# Fitting a nanobody to a helix and strand of ENP65_01200

How can a binder grip a surface where charges, hydrocarbon and exposed backbone lie side by side? The target, UPF0102 protein ENP65_01200 from a Dehalococcoidia bacterium, poses this problem along a helix and its neighboring strands. Covering nonpolar groups is generally useful, but polar groups that lose their water need new partners.

Target sequence: MSRTGEAGRQAERAARDYLVGQGYTVREVNFRTRLGEVDIIAEKDGCVVFVEVRARRAGGLAGPAESVTPRKLWRLVQAALEYRANRPELPPQVRFDFIGVELDGAGRPRRLDHIENILEAPPGLI

Starting nanobody: QVQLVESGGGSVQPGESLRLSCQASGRISDFVAVAWYRQAPGKQRELVARIFRAGITKYGDSAWGRFTISRDNTRNTVYLQMTSLNVEDTAVYYCNGRKLPTPTSEGYVDYWGRGTQVTVSS

Backbone model:
């Protein structure tokens, strides 16, 4: 519950601004289906990118990639399948990314780690 | 309507420092990111440093621990502090500001300053 509260919203805003600053177009945020969910859907250079965002406090030991469980990956893939099924105009290239946002004691973003391509799925799968 | 104006360029000797300023005509906090780029003669424009609205910073390879980007929202200004300058830092330095045209816009708009010359020579 508190992760989806103010801290979670701060992390998602920081991730969105980061992606736009890096040249991504953000298509949608908080896309949810019965089977899956994804925090940010973005596009750059003919690639549709599905992004999982996680906030953490300073001093967390787990790396960003280690916090993405198989269940979370499965849910990302389900959301991607649903999103693309209704949008045939989308470019065919798909990528799954992770963004970790480290917050300070006041809940302000202090560091952002962007890990590209956390899932090597064949294009035909999606 | 949106203008970005660079200042603080000039000629210095190797090893010296300079501080560049980029002042916005509107609120600097309206940009999702503000960045410094540079272009040396005959070279492609390259990222030097970027500061995001939340205050997070990222640096290009050319900065390599020598440069620091910062922002003062009350002065509507983003700074680039450059130290340990060498002749390879000679370039025109450009300020870039990136905005969303509306809160729900899918695209973004880049605003560019006219640049300020930095020359490092012995």
């Amino acid at each position: 519950m508190s992760r989806t509260g103010e801290a979670g919203r701060q992390a998602e805003r920081a991730a969105r601004d980061y992606l736009v600053g890096q040249g991504y177009t953000v298509r949608e945020v908080n896309f949810r289906t019965r089977l899956g969910e994804v925090d940010i859907i973005a596009e750059k250079d003919g690639c549709v990118v599905f992004v999982e965002v996680r906030a953490r406090r300073a001093g967390g030991l787990a790396g960003p990639a280690e916090s993405v469980t198989p269940r979370k990956l499965w849910r990302l893939v389900q959301a991607a399948l649903e999103y693309r099924a209704n949008r045939p105009e989308l470019p065919p290239q798909v990528r799954f990314d992770f963004i970790g946002v480290e917050l300070d004691g006041a809940g302000r973003p202090r560091r952002l780690d962007h890990i590209e391509n956390i899932l090597e799925a064949p294009p035909g799968l999606i | 309507q949106v203008q970005l104006v660079e200042s603080g360029g000039g000629s210095v000797q190797p090893g010296e420092s300079l501080r560049l300023s980029c002042q916005a005509s509107g609120r600097i906090s309206d940009f999702v990111a503000v960045a410094w780029y540079r272009q040396a003669p005959g070279k492609q424009r390259e990222l030097v440093a970027r500061i995001f609205r939340a205050g997070i910073t990222k640096y290009g390879d050319s900065a390599w621990g020598r440069f620091t980007i910062s922002r003062d929202n009350t002065r509507n200004t983003v700074y680039l502090q450059m130290t340990s300058l060498n002749v390879e830092d000679t370039a025109v330095y450009y300020c870039n500001g990136r905005k969303l045209p509306t809160p729900t816009s899918e695209g973004y708009v880049d605003y560019w300053g006219r640049g300020t010359q930095v020359t490092v020579s012995s």

Every structure and effect on binding described here comes from calculation, not experiment. Numbering is sequential along each chain and follows no antibody scheme.

Initially, the binder's CDR1 and CDR3 loops gather around target V20, while CDR2 reaches from target D17 to P109 and L112. Each mutant is built on and compared with the current lead, the best design so far.

## 1. E106Q

What does neutralizing a CDR3 glutamate with E106Q do?

Result: Computed binding goes up, and this mutant becomes the current lead. Binder E106 only grazes target T25, V26 and R27, whereas glutamine rests against R27. That closer fit may explain the gain, since charge alone would argue for glutamate beside arginine.

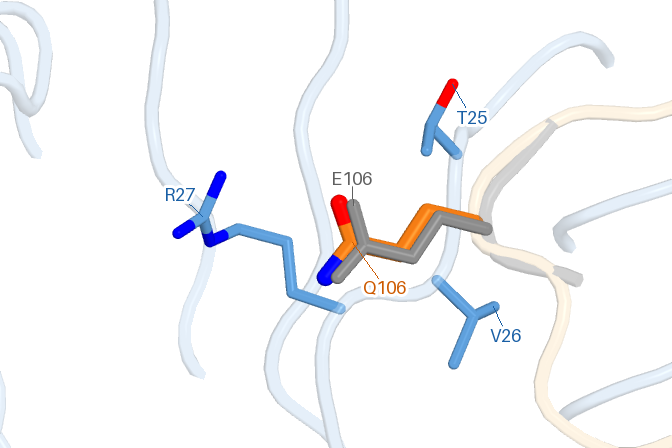
E106Q near target T25, V26 and R27, with the old side chain gray, the new one orange and target residues blue. These views use one predicted model apiece and draw its polar contacts as dashes; the text counts only contacts that most of the models share.

## 2. V32A

How does trimming CDR1 with V32A affect the interface?

Result: The calculation disfavors it, so valine stays. Both side chains contact target D17 and V20. Elsewhere, binder I56 gains contact with target R111 and binder R98 with target G21, but R98 loses its hydrogen bond to the target V20 backbone. That loss may outweigh the additions.

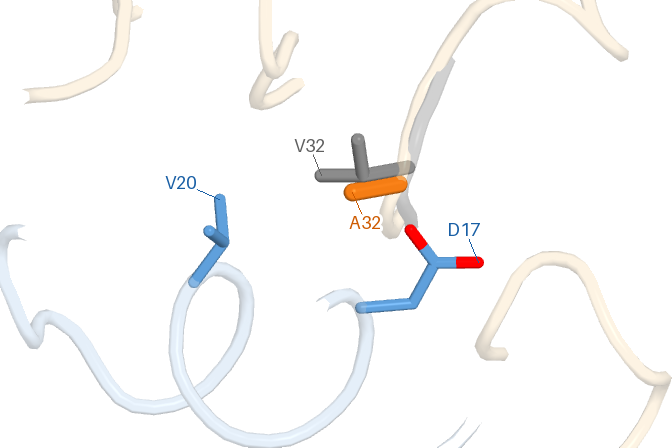
V32A beside target D17 and V20.

## 3. L100E

What happens when L100E puts an acid in CDR3?

Result: Computed binding goes down sharply, and the edit is dropped. Leucine covers target V20, while glutamate ends up near target D17, where the like charges probably repel. Binder P103 also loses its backbone hydrogen bond to target R16, and binder Q106 leaves target R27.

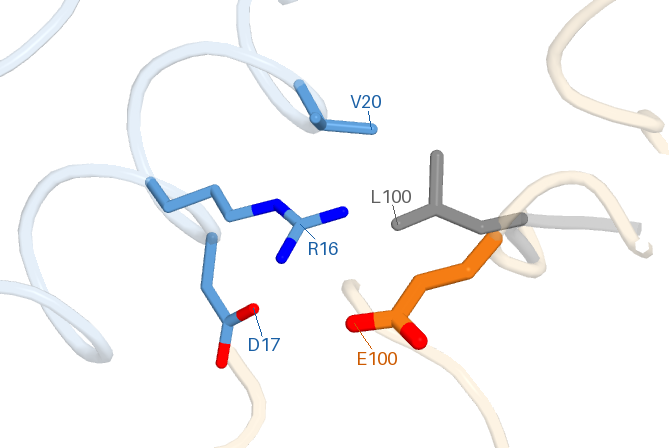
L100E with target R16, D17 and V20.

## 4. V32A + L100E + Y108R

How do those two edits behave with a further CDR3 change, in V32A + L100E + Y108R?

Result: The combination is favored by the calculation, and all three edits enter the current lead. Binder E100 now lies against target R16 and V20 and forms a salt bridge with R16. Binder A32 still meets target D17 and V20. Binder Y108 had covered target V20 and G23, but arginine finds no lasting partner.

Binder I56 and R98 change as in mutant 2, and the P103 and Q106 contacts vanish again. Replacing the tyrosine may let CDR3 settle with its acid facing the target's arginine, although no single edit can take the credit. Edits that are disfavored separately can be part of a favored set.

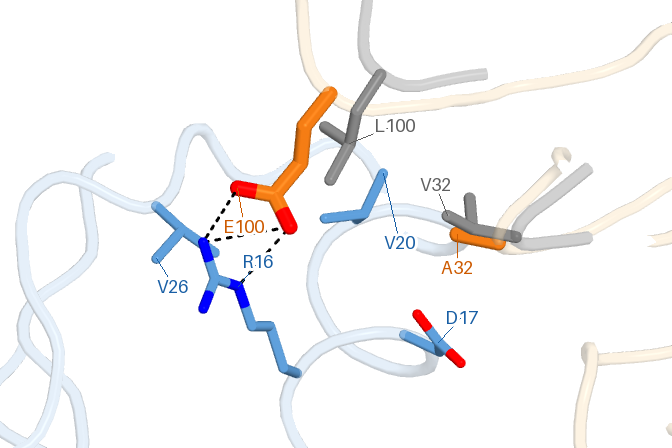
L100E and V32A among target R16, D17, V20 and V26.

## 5. R53P

What follows from placing proline in CDR2 with R53P?

Result: It is heavily disfavored by the calculation, and the current lead stands. Binder R53 lies along target D17 and forms a salt bridge with it. The mutant cannot be placed reliably on the target, plausibly because proline removes that charge pair and also constrains the loop backbone.

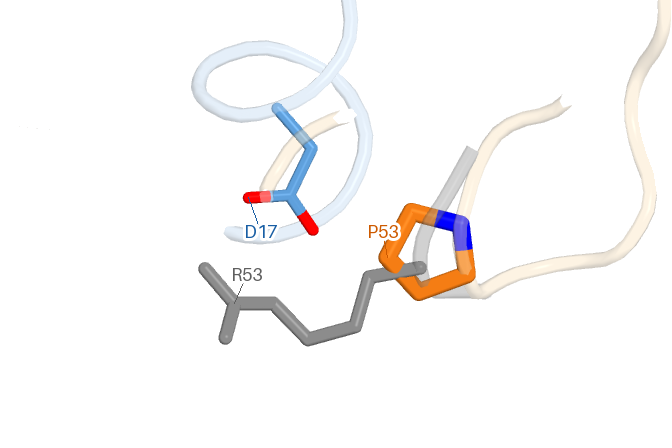
R53P next to target D17.

## 6. F52Y + K58D

How does CDR2 respond to an added hydroxyl and a reversed charge, F52Y + K58D?

Result: Computed binding rises, and both edits are carried forward. Binder Y52 keeps the ring's contacts with target D17, Y18 and G21 and adds a hydrogen bond to target Q22. Binder K58 only skimmed target Y18 and L112, while D58 also bonds to Q22. Binder R50 gives up its own bond to that residue.

A glutamine amide can both donate and accept hydrogen bonds, so the new partners may suit it better. Their separate contributions are unknown.

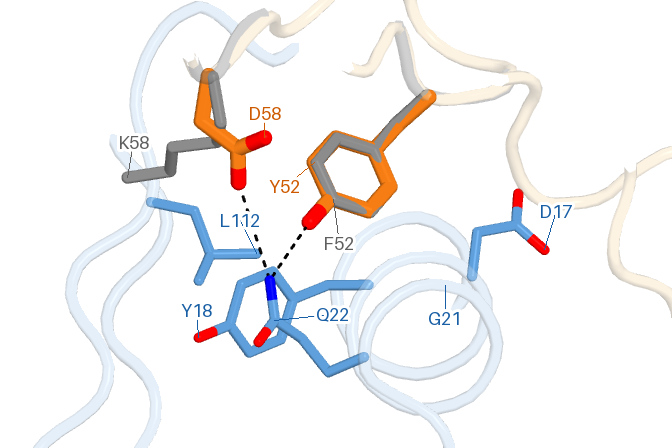
F52Y and K58D with target D17, Y18, G21, Q22 and L112.

## 7. A32V

What does restoring the CDR1 valine with A32V do in this setting?

Result: Computed binding goes down, so alanine remains. Either residue touches target D17 and V20. With valine, binder I56 reaches target L112, but binder R50 loses its contact and hydrogen bond with target G21, and binder E100 no longer nestles against target R16. The opposite swap is disfavored in mutant 2, so the preferred size here appears to depend on the surrounding residues.

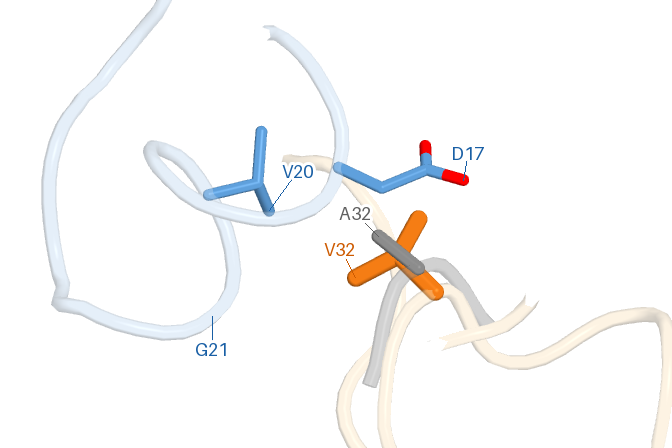
A32V beside target D17, V20 and G21.

## 8. R50Y + R98V

What if R50Y + R98V replaces one arginine each in CDR2 and CDR3?

Result: Computed binding falls steeply, and neither edit is kept. Both binder arginines donate hydrogen bonds to the target G21 backbone. In the mutant, binder Y50 hardly reaches G21, and binder V98 holds only target V20.

The nanobody shifts, and its R108 picks up a bond to that backbone. However, binder D58 loses target Q22, and binder E100 trades its salt bridge with target R16 for a place near target D17. Together, the original arginines may help set the binder's orientation.

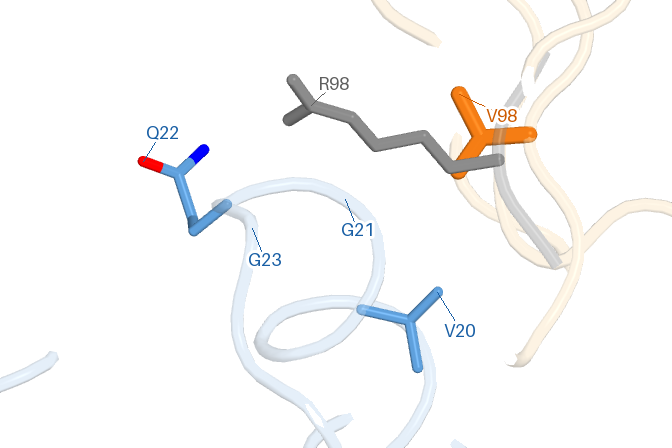
R98V with target V20, G21, Q22 and G23.

## 9. A33V + R53K + E100L

How does one edit in each CDR, A33V + R53K + E100L, fare?

Result: The calculation strongly disfavors the set, leaving the current lead unchanged. Beforehand, binder A33 brushes target G21, while binder R53 and E100 form salt bridges with target D17 and R16, respectively. Leucine cannot form such a bridge, and lysine keeps arginine's charge without its shape. Either change could matter, as could the bulkier valine, but there is no dependable model of the complex to separate them.

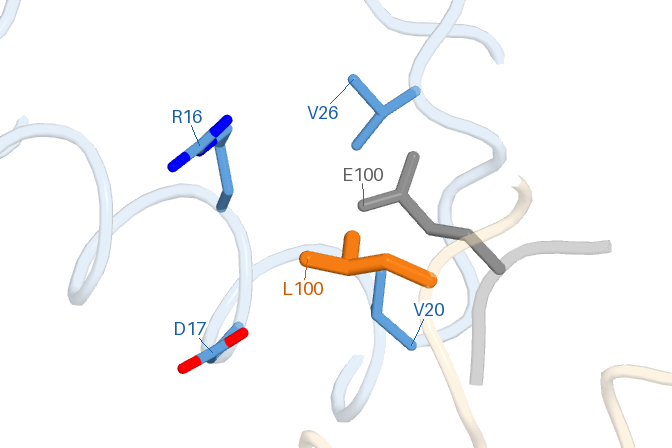
E100L among target R16, D17, V20 and V26.

## 10. I56R

What is the effect of a positive charge in CDR2 from I56R?

Result: Computed binding drops a long way, and isoleucine is retained. Binder I56 sits against target P109, R110 and R111. An arginine would bring like charge toward this basic stretch. Repulsion is a reasonable inference, though the mutant's position on the target is uncertain.

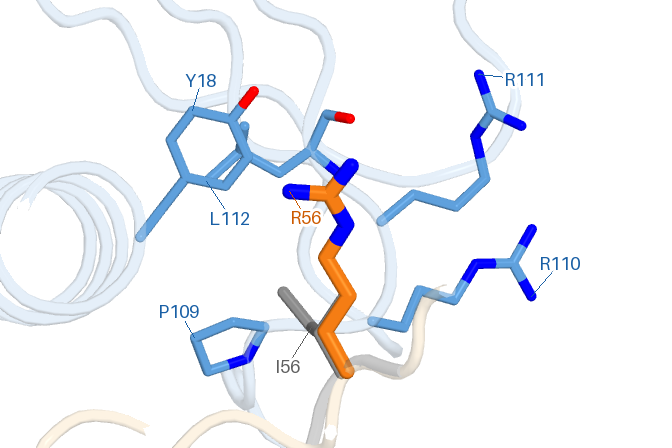
I56R laid onto the current lead's pose, with target Y18, P109, R110, R111 and L112.

## 11. R98I

What changes when R98I makes this CDR3 position purely nonpolar?

Result: The edit is disfavored by the calculation, so arginine stays. Isoleucine preserves the contacts with target V20 and G21, but its side chain cannot donate a hydrogen bond to the G21 backbone. Carbonyls at the end of a helix often lack partners within it, which suggests why a donor is useful here.

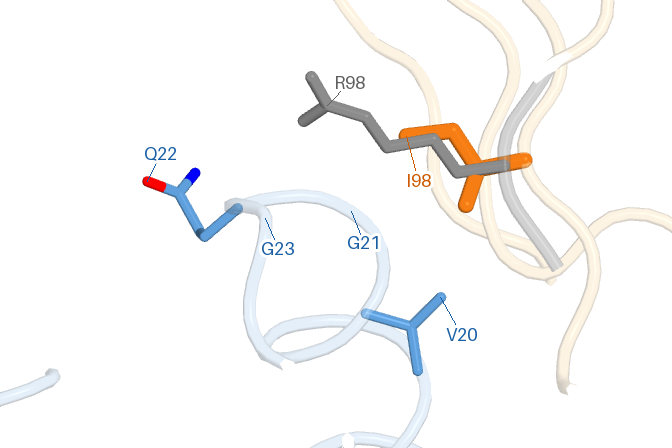
R98I near target V20, G21, Q22 and G23.

## 12. Y52S + R53K + I56L

How does CDR2 handle Y52S + R53K + I56L?

Result: Computed binding goes far down, and the edits are discarded. In the current lead, binder Y52 spans target D17, Y18, G21 and Q22, binder R53 pairs with D17, and binder I56 covers target P109 to R111. Serine removes the ring, while lysine and leucine alter shape more subtly. No trustworthy bound arrangement emerges, so the cause stays unresolved.

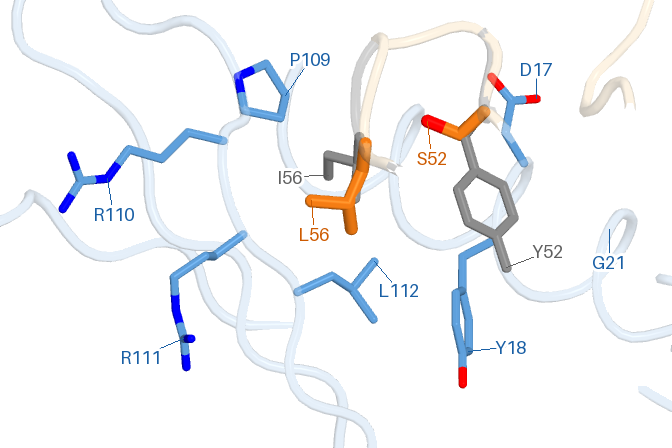
I56L and Y52S overlaid on the current lead's pose, with target D17, Y18, G21, P109, R110, R111 and L112.

## 13. R50S + A54M + I56Y

What comes of shrinking one CDR2 residue and enlarging two, with R50S + A54M + I56Y?

Result: Computed binding is about level, and the current lead keeps its place. Binder A54 touches only target P109, whereas methionine also reaches target Q10, R13 and A14. Binder Y56 retains isoleucine's contacts and adds target L112.

In exchange, binder S50 loses arginine's hold on target G21, binder D58 its bond to target Q22, and binder E100 its close fit against target R16. The broader coverage may roughly offset these losses.

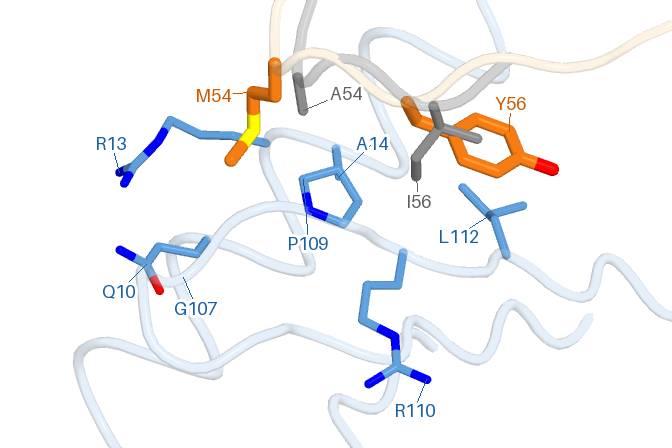
I56Y and A54M with target Q10, R13, A14, G107, P109, R110 and L112.

## 14. A32Q + Y52H + E100D

What does A32Q + Y52H + E100D do where the three CDRs face the helix?

Result: It is strongly disfavored by the calculation and is not adopted. Glutamine adds bulk beside target D17 and V20. Histidine lacks the hydroxyl that tyrosine offers target Q22, and aspartate has less reach than glutamate toward target R16. All are possible causes only, because the complex cannot be modelled with confidence.

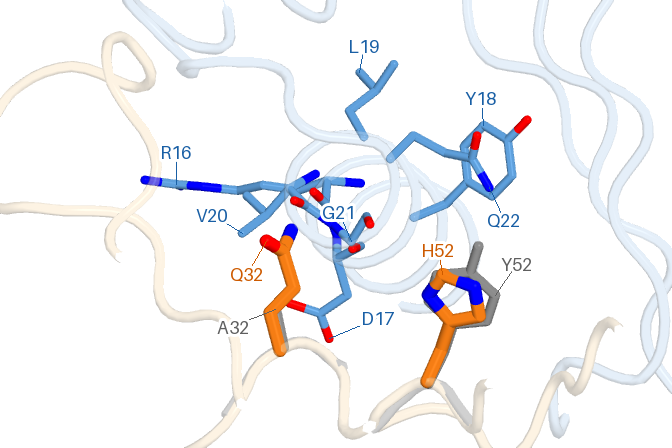
Y52H and A32Q superimposed on the current lead's pose, with target R16 through Q22.

## 15. A32S + I56D + R98Y

How does A32S + I56D + R98Y, again spanning all three CDRs, compare?

Result: Computed binding declines greatly, so the current lead holds. The mutant's placement is unreliable. Serine would add polarity near target V20, and tyrosine may miss arginine's bond to target G21. Aspartate might seem to complement target R110 and R111, but it sacrifices the nonpolar surface that isoleucine presents to them and to target P109. Its individual effect is not isolated.

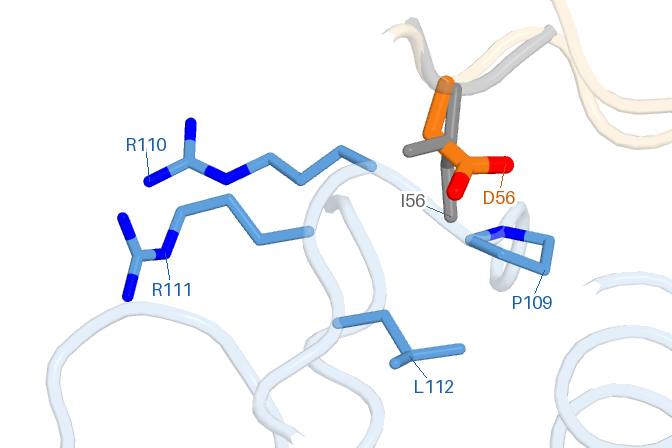
I56D laid onto the current lead's pose, beside target P109, R110, R111 and L112.

## 16. Y52R + D58E

What happens when Y52R + D58E changes both CDR2 partners of target Q22?

Result: The calculation disfavors the pair by a wide margin, and neither edit is taken up. Arginine replaces the ring lying on the target helix with a flexible cation, and glutamate lengthens the acid by one carbon. Both hydrogen bonds to target Q22 may be disturbed, but the predicted complex is too uncertain to show this.

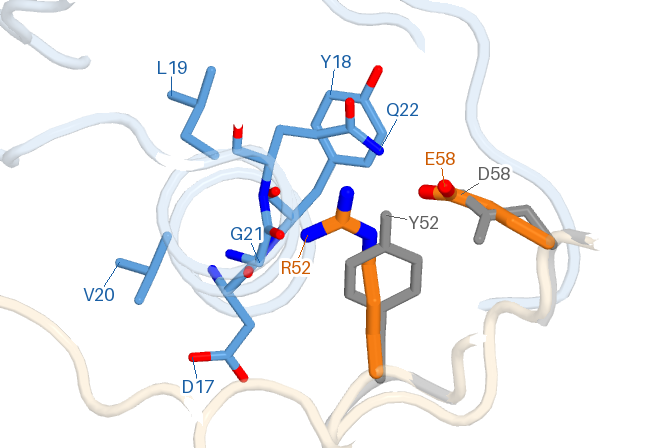
Y52R and D58E overlaid on the current lead's pose, with target D17 through Q22.

## What this target wants from a binder

The best design overall is mutant 6, carrying V32A + F52Y + K58D + L100E + E106Q + Y108R. Its computed binding is far above that of the starting nanobody, and its interface is predicted with confidence.

Final sequence: QVQLVESGGGSVQPGESLRLSCQASGRISDFAAVAWYRQAPGKQRELVARIYRAGITDYGDSAWGRFTISRDNTRNTVYLQMTSLNVEDTAVYYCNGRKEPTPTSQGRVDYWGRGTQVTVSS

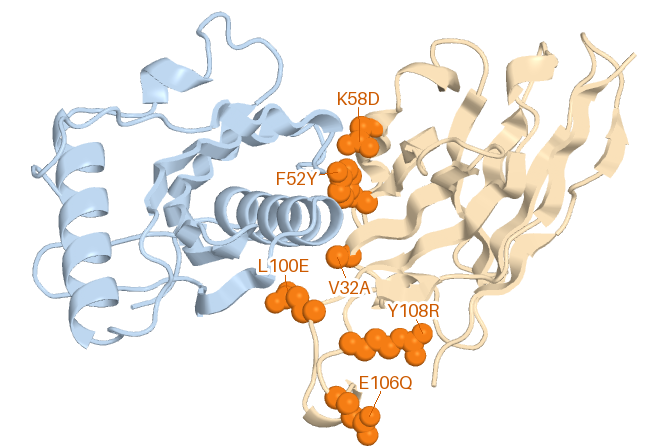
The final complex, with the target pale blue, the binder pale orange and side chains that differ from the start as orange spheres.

The predictions favor matching the helix's adjacent charges, with binder R53 opposite target D17 and binder E100 opposite target R16. They also favor hydrogen bonds at the helix end, from binder R50 and R98 to the target G21 backbone and from binder Y52 and D58 to target Q22.

Nonpolar contacts complete the modelled interface. The binder's Y52 ring lies on the helix, its small A32 suits target V20 in this final setting, and its A54 and I56 cover target P109. Larger uncharged residues at binder positions 54 and 56 are tolerated alongside R50S, without net gain.

The calculations argue against proline at binder position 53, arginine at 56, a purely nonpolar residue at 98, and an acid at 100 that settles near target D17. Preferences at binder positions 32 and 100 appear to depend on the other edits present, so they are best judged in combination.